Biochemist: The target is a bacterial metallothionein: MDNIELESELTCPECGHQVVETMPVDRCQFYYECEGCGALLRPKPGDCCVFCSFGTVPCPPIQQARAEGREGGCCS

The starting design is an antibody Fv: VH: QVQLVQSGAEVKKPGASVKVSCKAFGYIFTWYVMHWVRQAPGQGLEWVGWINPMGGLTNYAQKFQGRVTMTRDTSISTAYMELSRLRSDDTAVYYCAREDGDEPYANAMGYWGQGTMVTVSS VL: DIQMTQSPSSVSASVGDRVTIACRASQSIRNYLNWYQQRPGKAPQLLIYAASTLESGVPSRFSGSGSGTDFTLTINSLQPEDFATYYCQQSSSIRATFGGGTKLEIK

Computed backbone of the complex, before any changes:
């Protein structure tokens, strides 16, 4: 019923390093340290988590909100 | 035309609390982190903390943990900083400052409010 | 937290001079170092981010250099409007920290 994907491939916008991460299920991850270059990543304007900005799928709280028909507000 | 407009000067006694507001204009308020930075008279800049208006996530400097609360009201594009149990050494100008947001990694504070003087005296 | 040490605390100079201001971090911050200018009675203004990138509208006489722990702000050919206090600030950590500032005064 709820098909929440927990894995996302994150691409670093600074160096291009790619890694598959298991995302937190109960929060939005606002900061992420790139394993390739050490840059401290943060979401693009309008996004609440690094996976929404740089991952292949949005963070679990956003997936859950969409599955429940909620609009707006990231991770609130 | 980004503009940050802060509430007016405050005079408080030791032990009281103060709540400073910062109203944002000219951009989408929830898209950018808001910092609070203070400056005691004749002194340097001191970072107090930040709030992400999207969702309300905060992070505070260690020395302010337990005394500062940062909030926002997205319906009026306004950020707040409340500092409790005031002491005379909390006398300072308090600034709100928005991150630039153009870089996908840690960002600078590109836009500043005019500052709010908070004076704590007996 | 990452400590930021600025030097000198003040400097006197004349219009046309070249001035350098140093900033040192207590641990590597890569190039995540920003510089701000604050004129008396005014809010700070961003000059340089990412150690060396000029903010839009900043004159080219300003430059930044360094990486890791040691950084420099250079002002070539000082102008009257450059007499202000300058702050460095690291953005490498979730918690920002500022240097103590350098006051640039007219000789």
């Amino acid at each position: 019923m709820d098909n929440i994907e927990l894995e996302s491939e994150l691409t670093c916008p600074e160096c291009g390093h790619q890694v598959v991460e298991t995302m937190p299920v109960d929060r939005c991850q606002f900061y992420y340290e790139c394993e390739g270059c050490g840059a401290l990543l943060r979401p693009k304007p309008g996004d609440c988590c690094v996976f929404c900005s740089f991952g292949t799928v949005p963070c679990p709280p956003i997936q859950q909100a969409r599955a429940e028909g909620r609009e707006g507000g990231c991770c609130s | 035309q980004v503009q940050l407009v802060q509430s007016g000067a405050e005079v408080k006694k030791p032990g009281a609390s103060v709540k400073v507001s910062c109203k944002a204009f000219g951009y989408i308020f929830t898209w950018y982190v808001m910092h609070w930075v203070r400056q005691a008279p004749g002194q340097g800049l001191e970072w107090v903390g930040w709030i992400n208006p999207m969702g309300g996530l905060t992070n505070y400097a260690q020395k302010f943990q337990g005394r500062v609360t940062m909030t926002r009201d997205t319906s009026i594009s306004t950020a707040y900083m409340e500092l409790s149990r005031l002491r005379s050494d909390d006398t300072a100008v308090y600034y709100c400052a928005r991150e630039d947001g153009d870089e996908p990694y840690a960002n600078a504070m590109g836009y500043w409010g005019q500052g709010t003087m908070v004076t704590v005296s007996s | 937290d990452i400590q930021m040490t600025q030097s000198p605390s003040s400097v006197s100079a004349s219009v046309g001079d070249r001035v350098t201001i140093a900033c040192r971090a207590s641990q590597s911050i890569r190039n995540y170092l920003n510089w701000y200018q604050q004129r008396p009675g005014k809010a700070p203004q961003l000059l340089i981010y990412a150690a060396s990138t000029l903010e839009s509208g900043v004159p080219s006489r300003f430059s930044g250099s360094g990486s890791g722990t040691d950084f420099t702000l250079t002002i070539n050919s000082l102008q009257p409007e450059d007499f202000a206090t300058y702050y460095c600030q690291q953005s490498s950590s979730i918690r920002a920290t500022f240097g103590g500032g350098t006051k640039l005064e007219i000789k």

How does it sit?

Structural biologist: Every structure and binding effect we discuss is computed, not measured. Numbering runs sequentially along each chain, with HC for heavy and LC for light. HC Glu99 forms a salt bridge with target Arg42, while HC Val33, Trp50, Asn52 and Leu57 gather around target Phe30. HC Trp31 and Tyr32 cover target Pro45, and HC Pro104 meets target Pro13 and Phe54. LC Arg30, Tyr32 and Ile94 touch target Cys37, Ala39 and Tyr31, respectively.

Biochemist: What does the first trial, HC p.Glu99Gly, do?

Structural biologist: Predicted binding is far weaker. Glycine removes the CDR-H3 carboxylate that pairs with target Arg42, and no reliable pose emerges. That charge pair probably anchors the interface, though added loop flexibility could also matter.

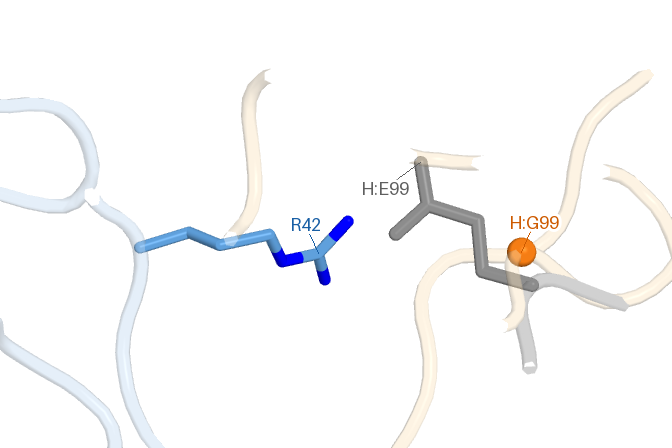
HC p.Glu99Gly is overlaid on the earlier pose beside target Arg42, with the old side chain gray, the new orange and the target blue. These views use one predicted model apiece and draw its polar contacts as dashes; the text goes by what most predictions agree on, which may be fewer bonds.

Biochemist: And HC p.Tyr32Ile, in CDR-H1?

Structural biologist: It ranks lower than the start. The tyrosine rests against target Pro45, and the variant cannot be placed confidently. A flat aromatic ring plausibly suits proline better than a branched chain does.

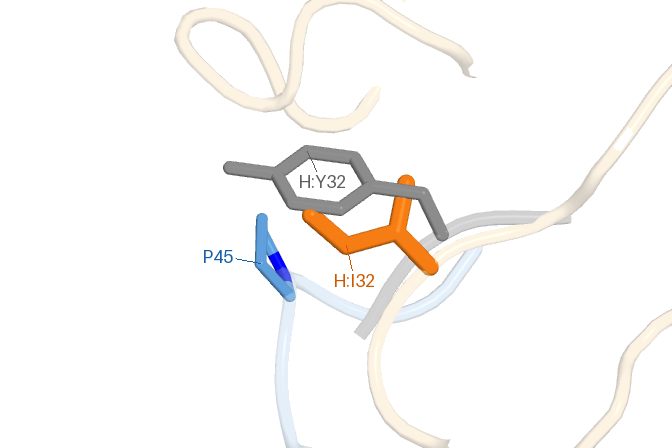
HC p.Tyr32Ile is shown with target Pro45.

Biochemist: What about HC p.Val33Asp, next door?

Structural biologist: Predicted affinity falls. Valine offers target Phe30 a nonpolar surface, where burying a charge is likely costly. The aspartate's own contacts are uncertain.

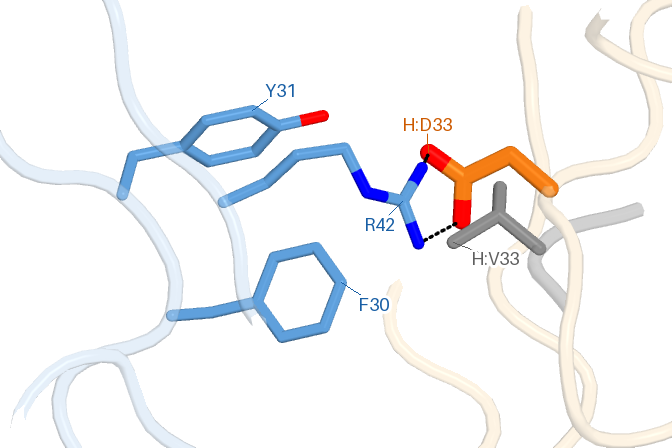
HC p.Val33Asp is shown with target Phe30, Tyr31 and Arg42.

Biochemist: Suppose HC p.Val33Leu comes with HC p.Pro104Trp?

Structural biologist: The ranking is about level, so the start remains the current lead. Leucine keeps target Phe30 and reaches Arg42. Tryptophan keeps target Pro13 and Phe54 and adds a backbone hydrogen bond to Arg42. However, HC Trp50 and Leu57 lose target Phe30, so gains and losses may cancel.

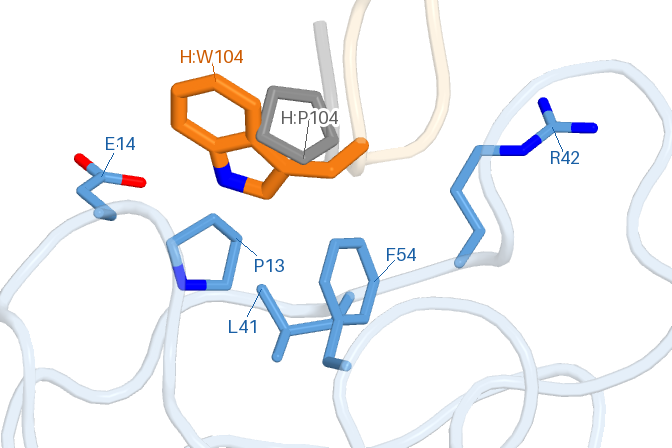
HC p.Pro104Trp is shown with target Pro13, Glu14, Leu41, Arg42 and Phe54.

Biochemist: How do HC p.Gly55Tyr and HC p.Leu57Trp fare in CDR-H2?

Structural biologist: The pair is inferior by the score. Beforehand, the glycine grazes target Ser76 and the leucine lies against target Phe30; afterwards, the pose is unresolved. Two large rings may crowd this loop, but neither can be blamed individually.

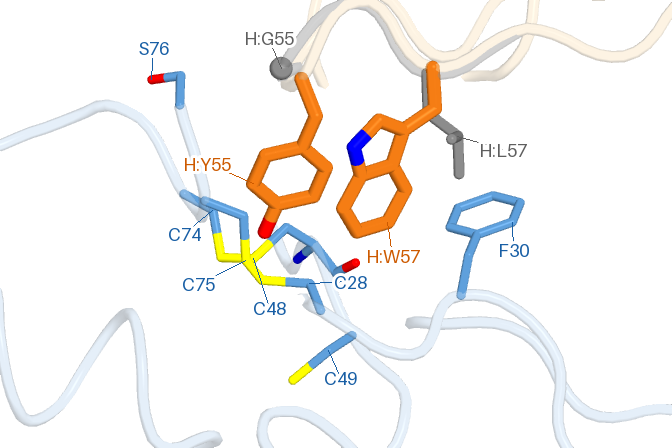
HC p.Gly55Tyr and p.Leu57Trp are overlaid on the earlier pose, near target residues including Phe30 and Ser76.

Biochemist: What happens with HC p.Asn107Leu, in CDR-H3?

Structural biologist: Predicted affinity rises, and this becomes the current lead. Asparagine touches only target Arg42, whereas leucine also reaches target Tyr31 and Leu40. A nonpolar side chain seems to suit that patch, even though HC Trp50 and Leu57 give up target Phe30.

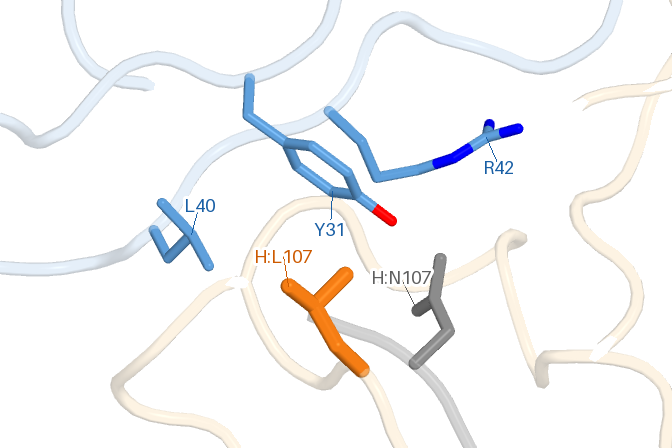
HC p.Asn107Leu is shown with target Tyr31, Leu40 and Arg42.

Biochemist: And adding HC p.Gly55Ser?

Structural biologist: It ranks higher and is carried forward. Glycine brushes target Ser76, while serine has no lasting target contact, so the contacts don't explain the gain. An effect on loop shape is possible.

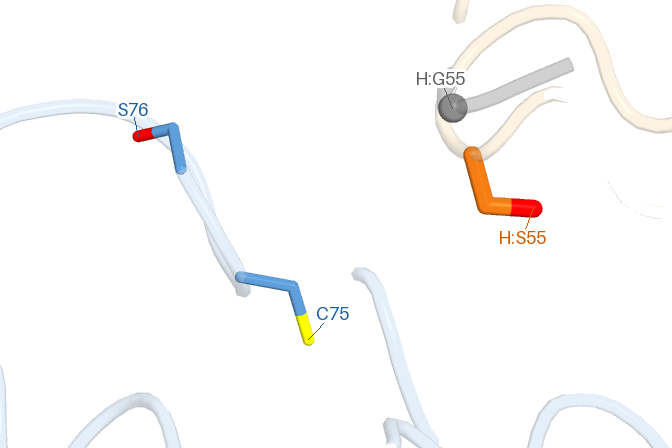
HC p.Gly55Ser is shown with target Cys75 and Ser76.

Biochemist: What about LC p.Ser91Gly, in CDR-L3?

Structural biologist: It is predicted to weaken binding greatly. Serine only skims target Leu40, and glycine makes no steady contact. Elsewhere, the current lead's backbone hydrogen bonds from HC Trp31 and Pro104 to target Arg42 disappear, as does that proline's contact with target Phe54. The serine may therefore support the heavy-chain loops indirectly.

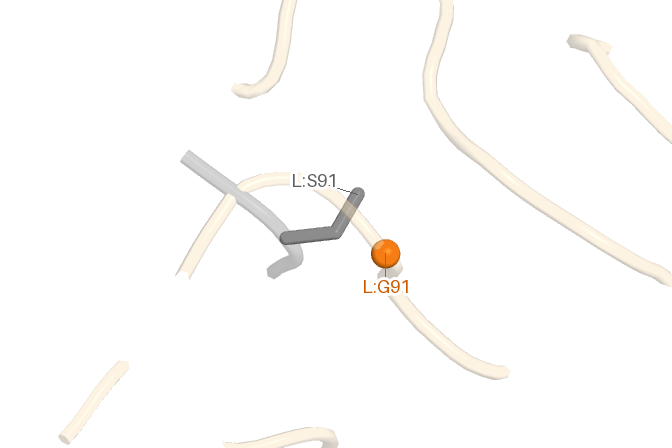
LC p.Ser91Gly is shown with no target residue close enough to draw.

Biochemist: How does HC p.Tyr32Pro compare?

Structural biologist: It ranks far below the current lead, with no dependable pose. As with isoleucine, the aromatic ring facing target Pro45 is gone, and proline may also distort the CDR-H1 backbone.

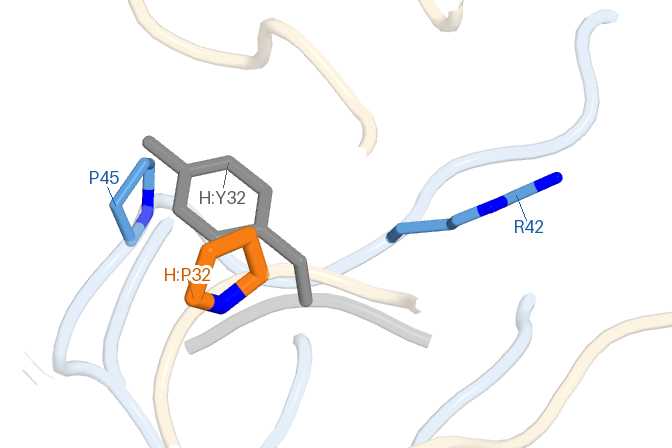
HC p.Tyr32Pro is shown with target Arg42 and Pro45.

Biochemist: And HC p.Pro104Val together with LC p.Ser92Leu?

Structural biologist: Predicted affinity falls sharply. Valine touches target Glu14 but loses proline's contacts with target Pro13 and Phe54 and its backbone bond to Arg42. The leucine, like the serine, scarcely meets the target. HC Glu103 picks up target Phe54, but HC Tyr105 loses its packing against target Glu14, as does LC Arg30 against target Cys37. CDR-H3 appears to shift, though either change could be responsible.

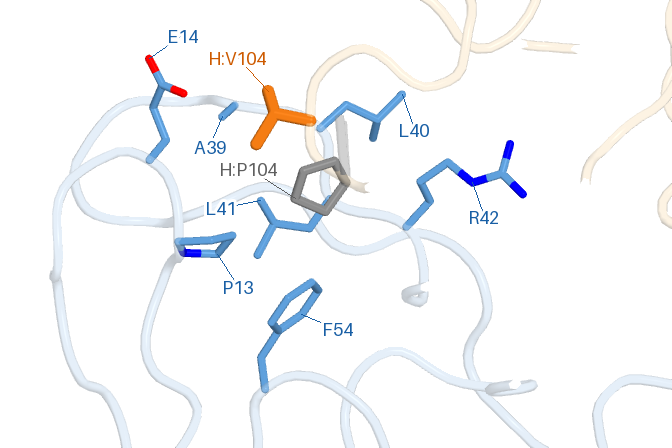
HC p.Pro104Val is shown with target residues including Pro13, Glu14, Arg42 and Phe54.

Biochemist: What of HC p.Pro104Gly with LC p.Tyr32Met?

Structural biologist: Predicted binding is weaker. Glycine keeps the backbone bond to target Arg42 but loses Pro13 and Phe54, and methionine abandons tyrosine's contacts with target Gly38 and Ala39. HC Trp31 also loses its bond to target Arg42. New contacts from HC Trp50 and Tyr105 apparently don't compensate, and the two changes' effects can't be separated.

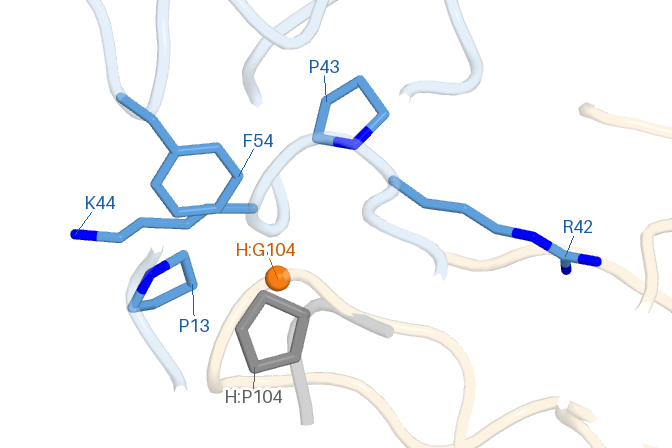
HC p.Pro104Gly is shown with target residues including Pro13, Arg42 and Phe54.

Biochemist: What does LC p.Arg30Ser do in CDR-L1?

Structural biologist: It is far inferior by the score. Arginine lies against target Cys37 and hydrogen-bonds to its backbone. Serine is probably too short to do that, although the variant's placement is uncertain.

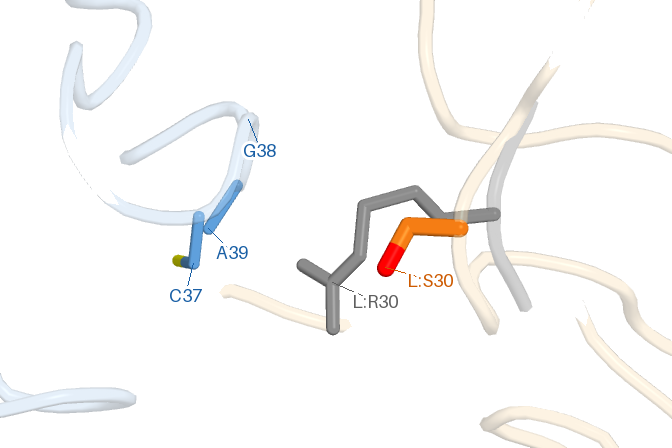
LC p.Arg30Ser is shown with target Cys37, Gly38 and Ala39.

Biochemist: And LC p.Ile94Leu, in CDR-L3?

Structural biologist: Predicted binding is much weaker. Both isomers touch target Tyr31 and Leu40, so the contacts offer no explanation. Isoleucine's branching near the backbone may simply fit better.

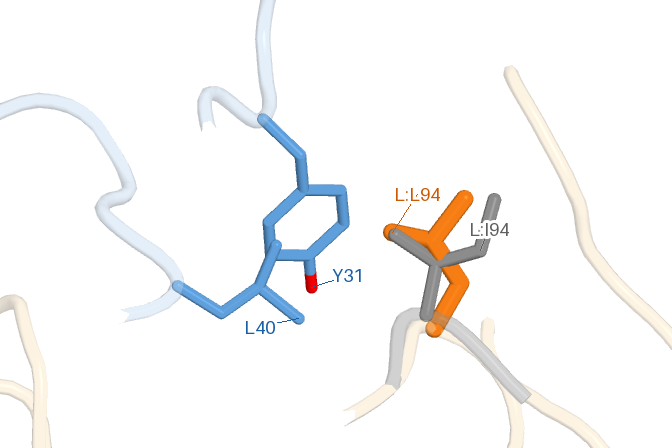
LC p.Ile94Leu is shown with target Tyr31 and Leu40.

Biochemist: How about HC p.Tyr105Thr with LC p.Ser93Asn?

Structural biologist: Predicted affinity is essentially unchanged, and the current lead stays. Threonine still touches target Glu14, without tyrosine's hydrogen bond, while asparagine grazes target Leu40 as serine does. That hydrogen bond seems dispensable in this pairing.

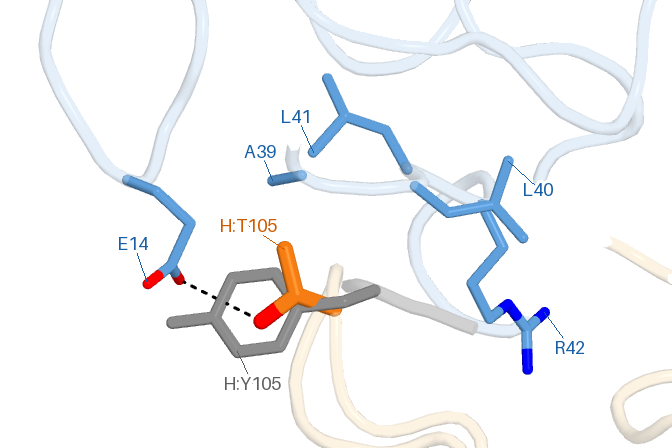
HC p.Tyr105Thr is shown with target Glu14 and Ala39 through Arg42.

Biochemist: And HC p.Trp50Val with HC p.Ala106Asn?

Structural biologist: Together they are predicted to strengthen binding, and both are kept. Valine gives up tryptophan's contact with target Tyr31, and neither residue at HC position 106 steadily touches the target. The contacts leave the gain unexplained; the loops may settle better, but neither change can take sole credit.

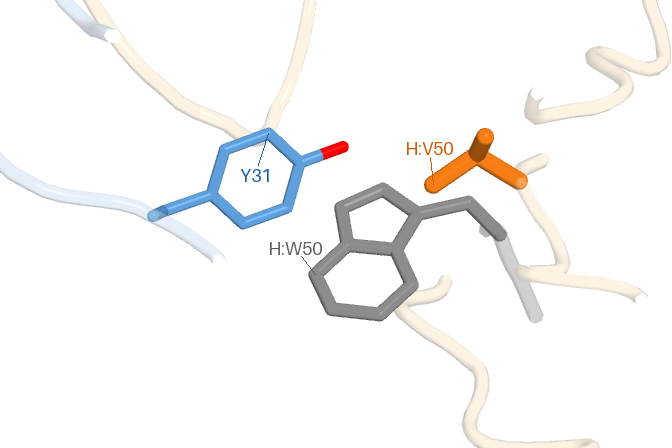
HC p.Trp50Val is shown with target Tyr31.

Biochemist: Which design is best overall?

Structural biologist: The one carrying HC p.Trp50Val, p.Gly55Ser, p.Ala106Asn and p.Asn107Leu, with LC unchanged. It ranks far higher than the start, and its interface is predicted with moderate confidence. Its sequence is: VH: QVQLVQSGAEVKKPGASVKVSCKAFGYIFTWYVMHWVRQAPGQGLEWVGVINPMSGLTNYAQKFQGRVTMTRDTSISTAYMELSRLRSDDTAVYYCAREDGDEPYNLAMGYWGQGTMVTVSS VL: DIQMTQSPSSVSASVGDRVTIACRASQSIRNYLNWYQQRPGKAPQLLIYAASTLESGVPSRFSGSGSGTDFTLTINSLQPEDFATYYCQQSSSIRATFGGGTKLEIK

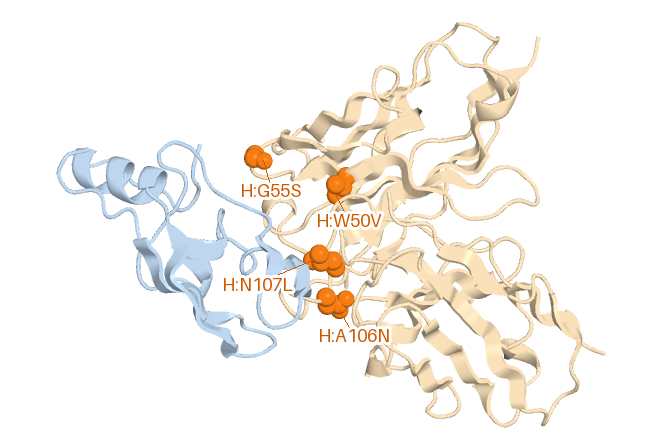
The final complex shows the target in pale blue and the binder in pale orange, with side chains that differ from the start as orange spheres.

Biochemist: So what does this target want from a binder?

Structural biologist: The predictions favor surrounding target Arg42 with an acidic HC Glu99, backbone hydrogen bonds from HC Trp31 and Pro104, and a hydrophobic HC Leu107 that also reaches target Leu40. They favor aromatic HC Tyr32 against target Pro45, a nonpolar HC residue 33 against target Phe30, and an HC residue 104 that covers target Pro13 and Phe54. They also prefer the long LC Arg30 at target Cys37 and isoleucine specifically at LC position 94.

Away from close contact, they favor serine at HC 55 and LC 91, and HC Val50 paired with Asn106. They argue against shortening the charged anchors, putting aspartate beside target Phe30, removing the ring over target Pro45, or adding bulky aromatics at HC 55 and 57 together.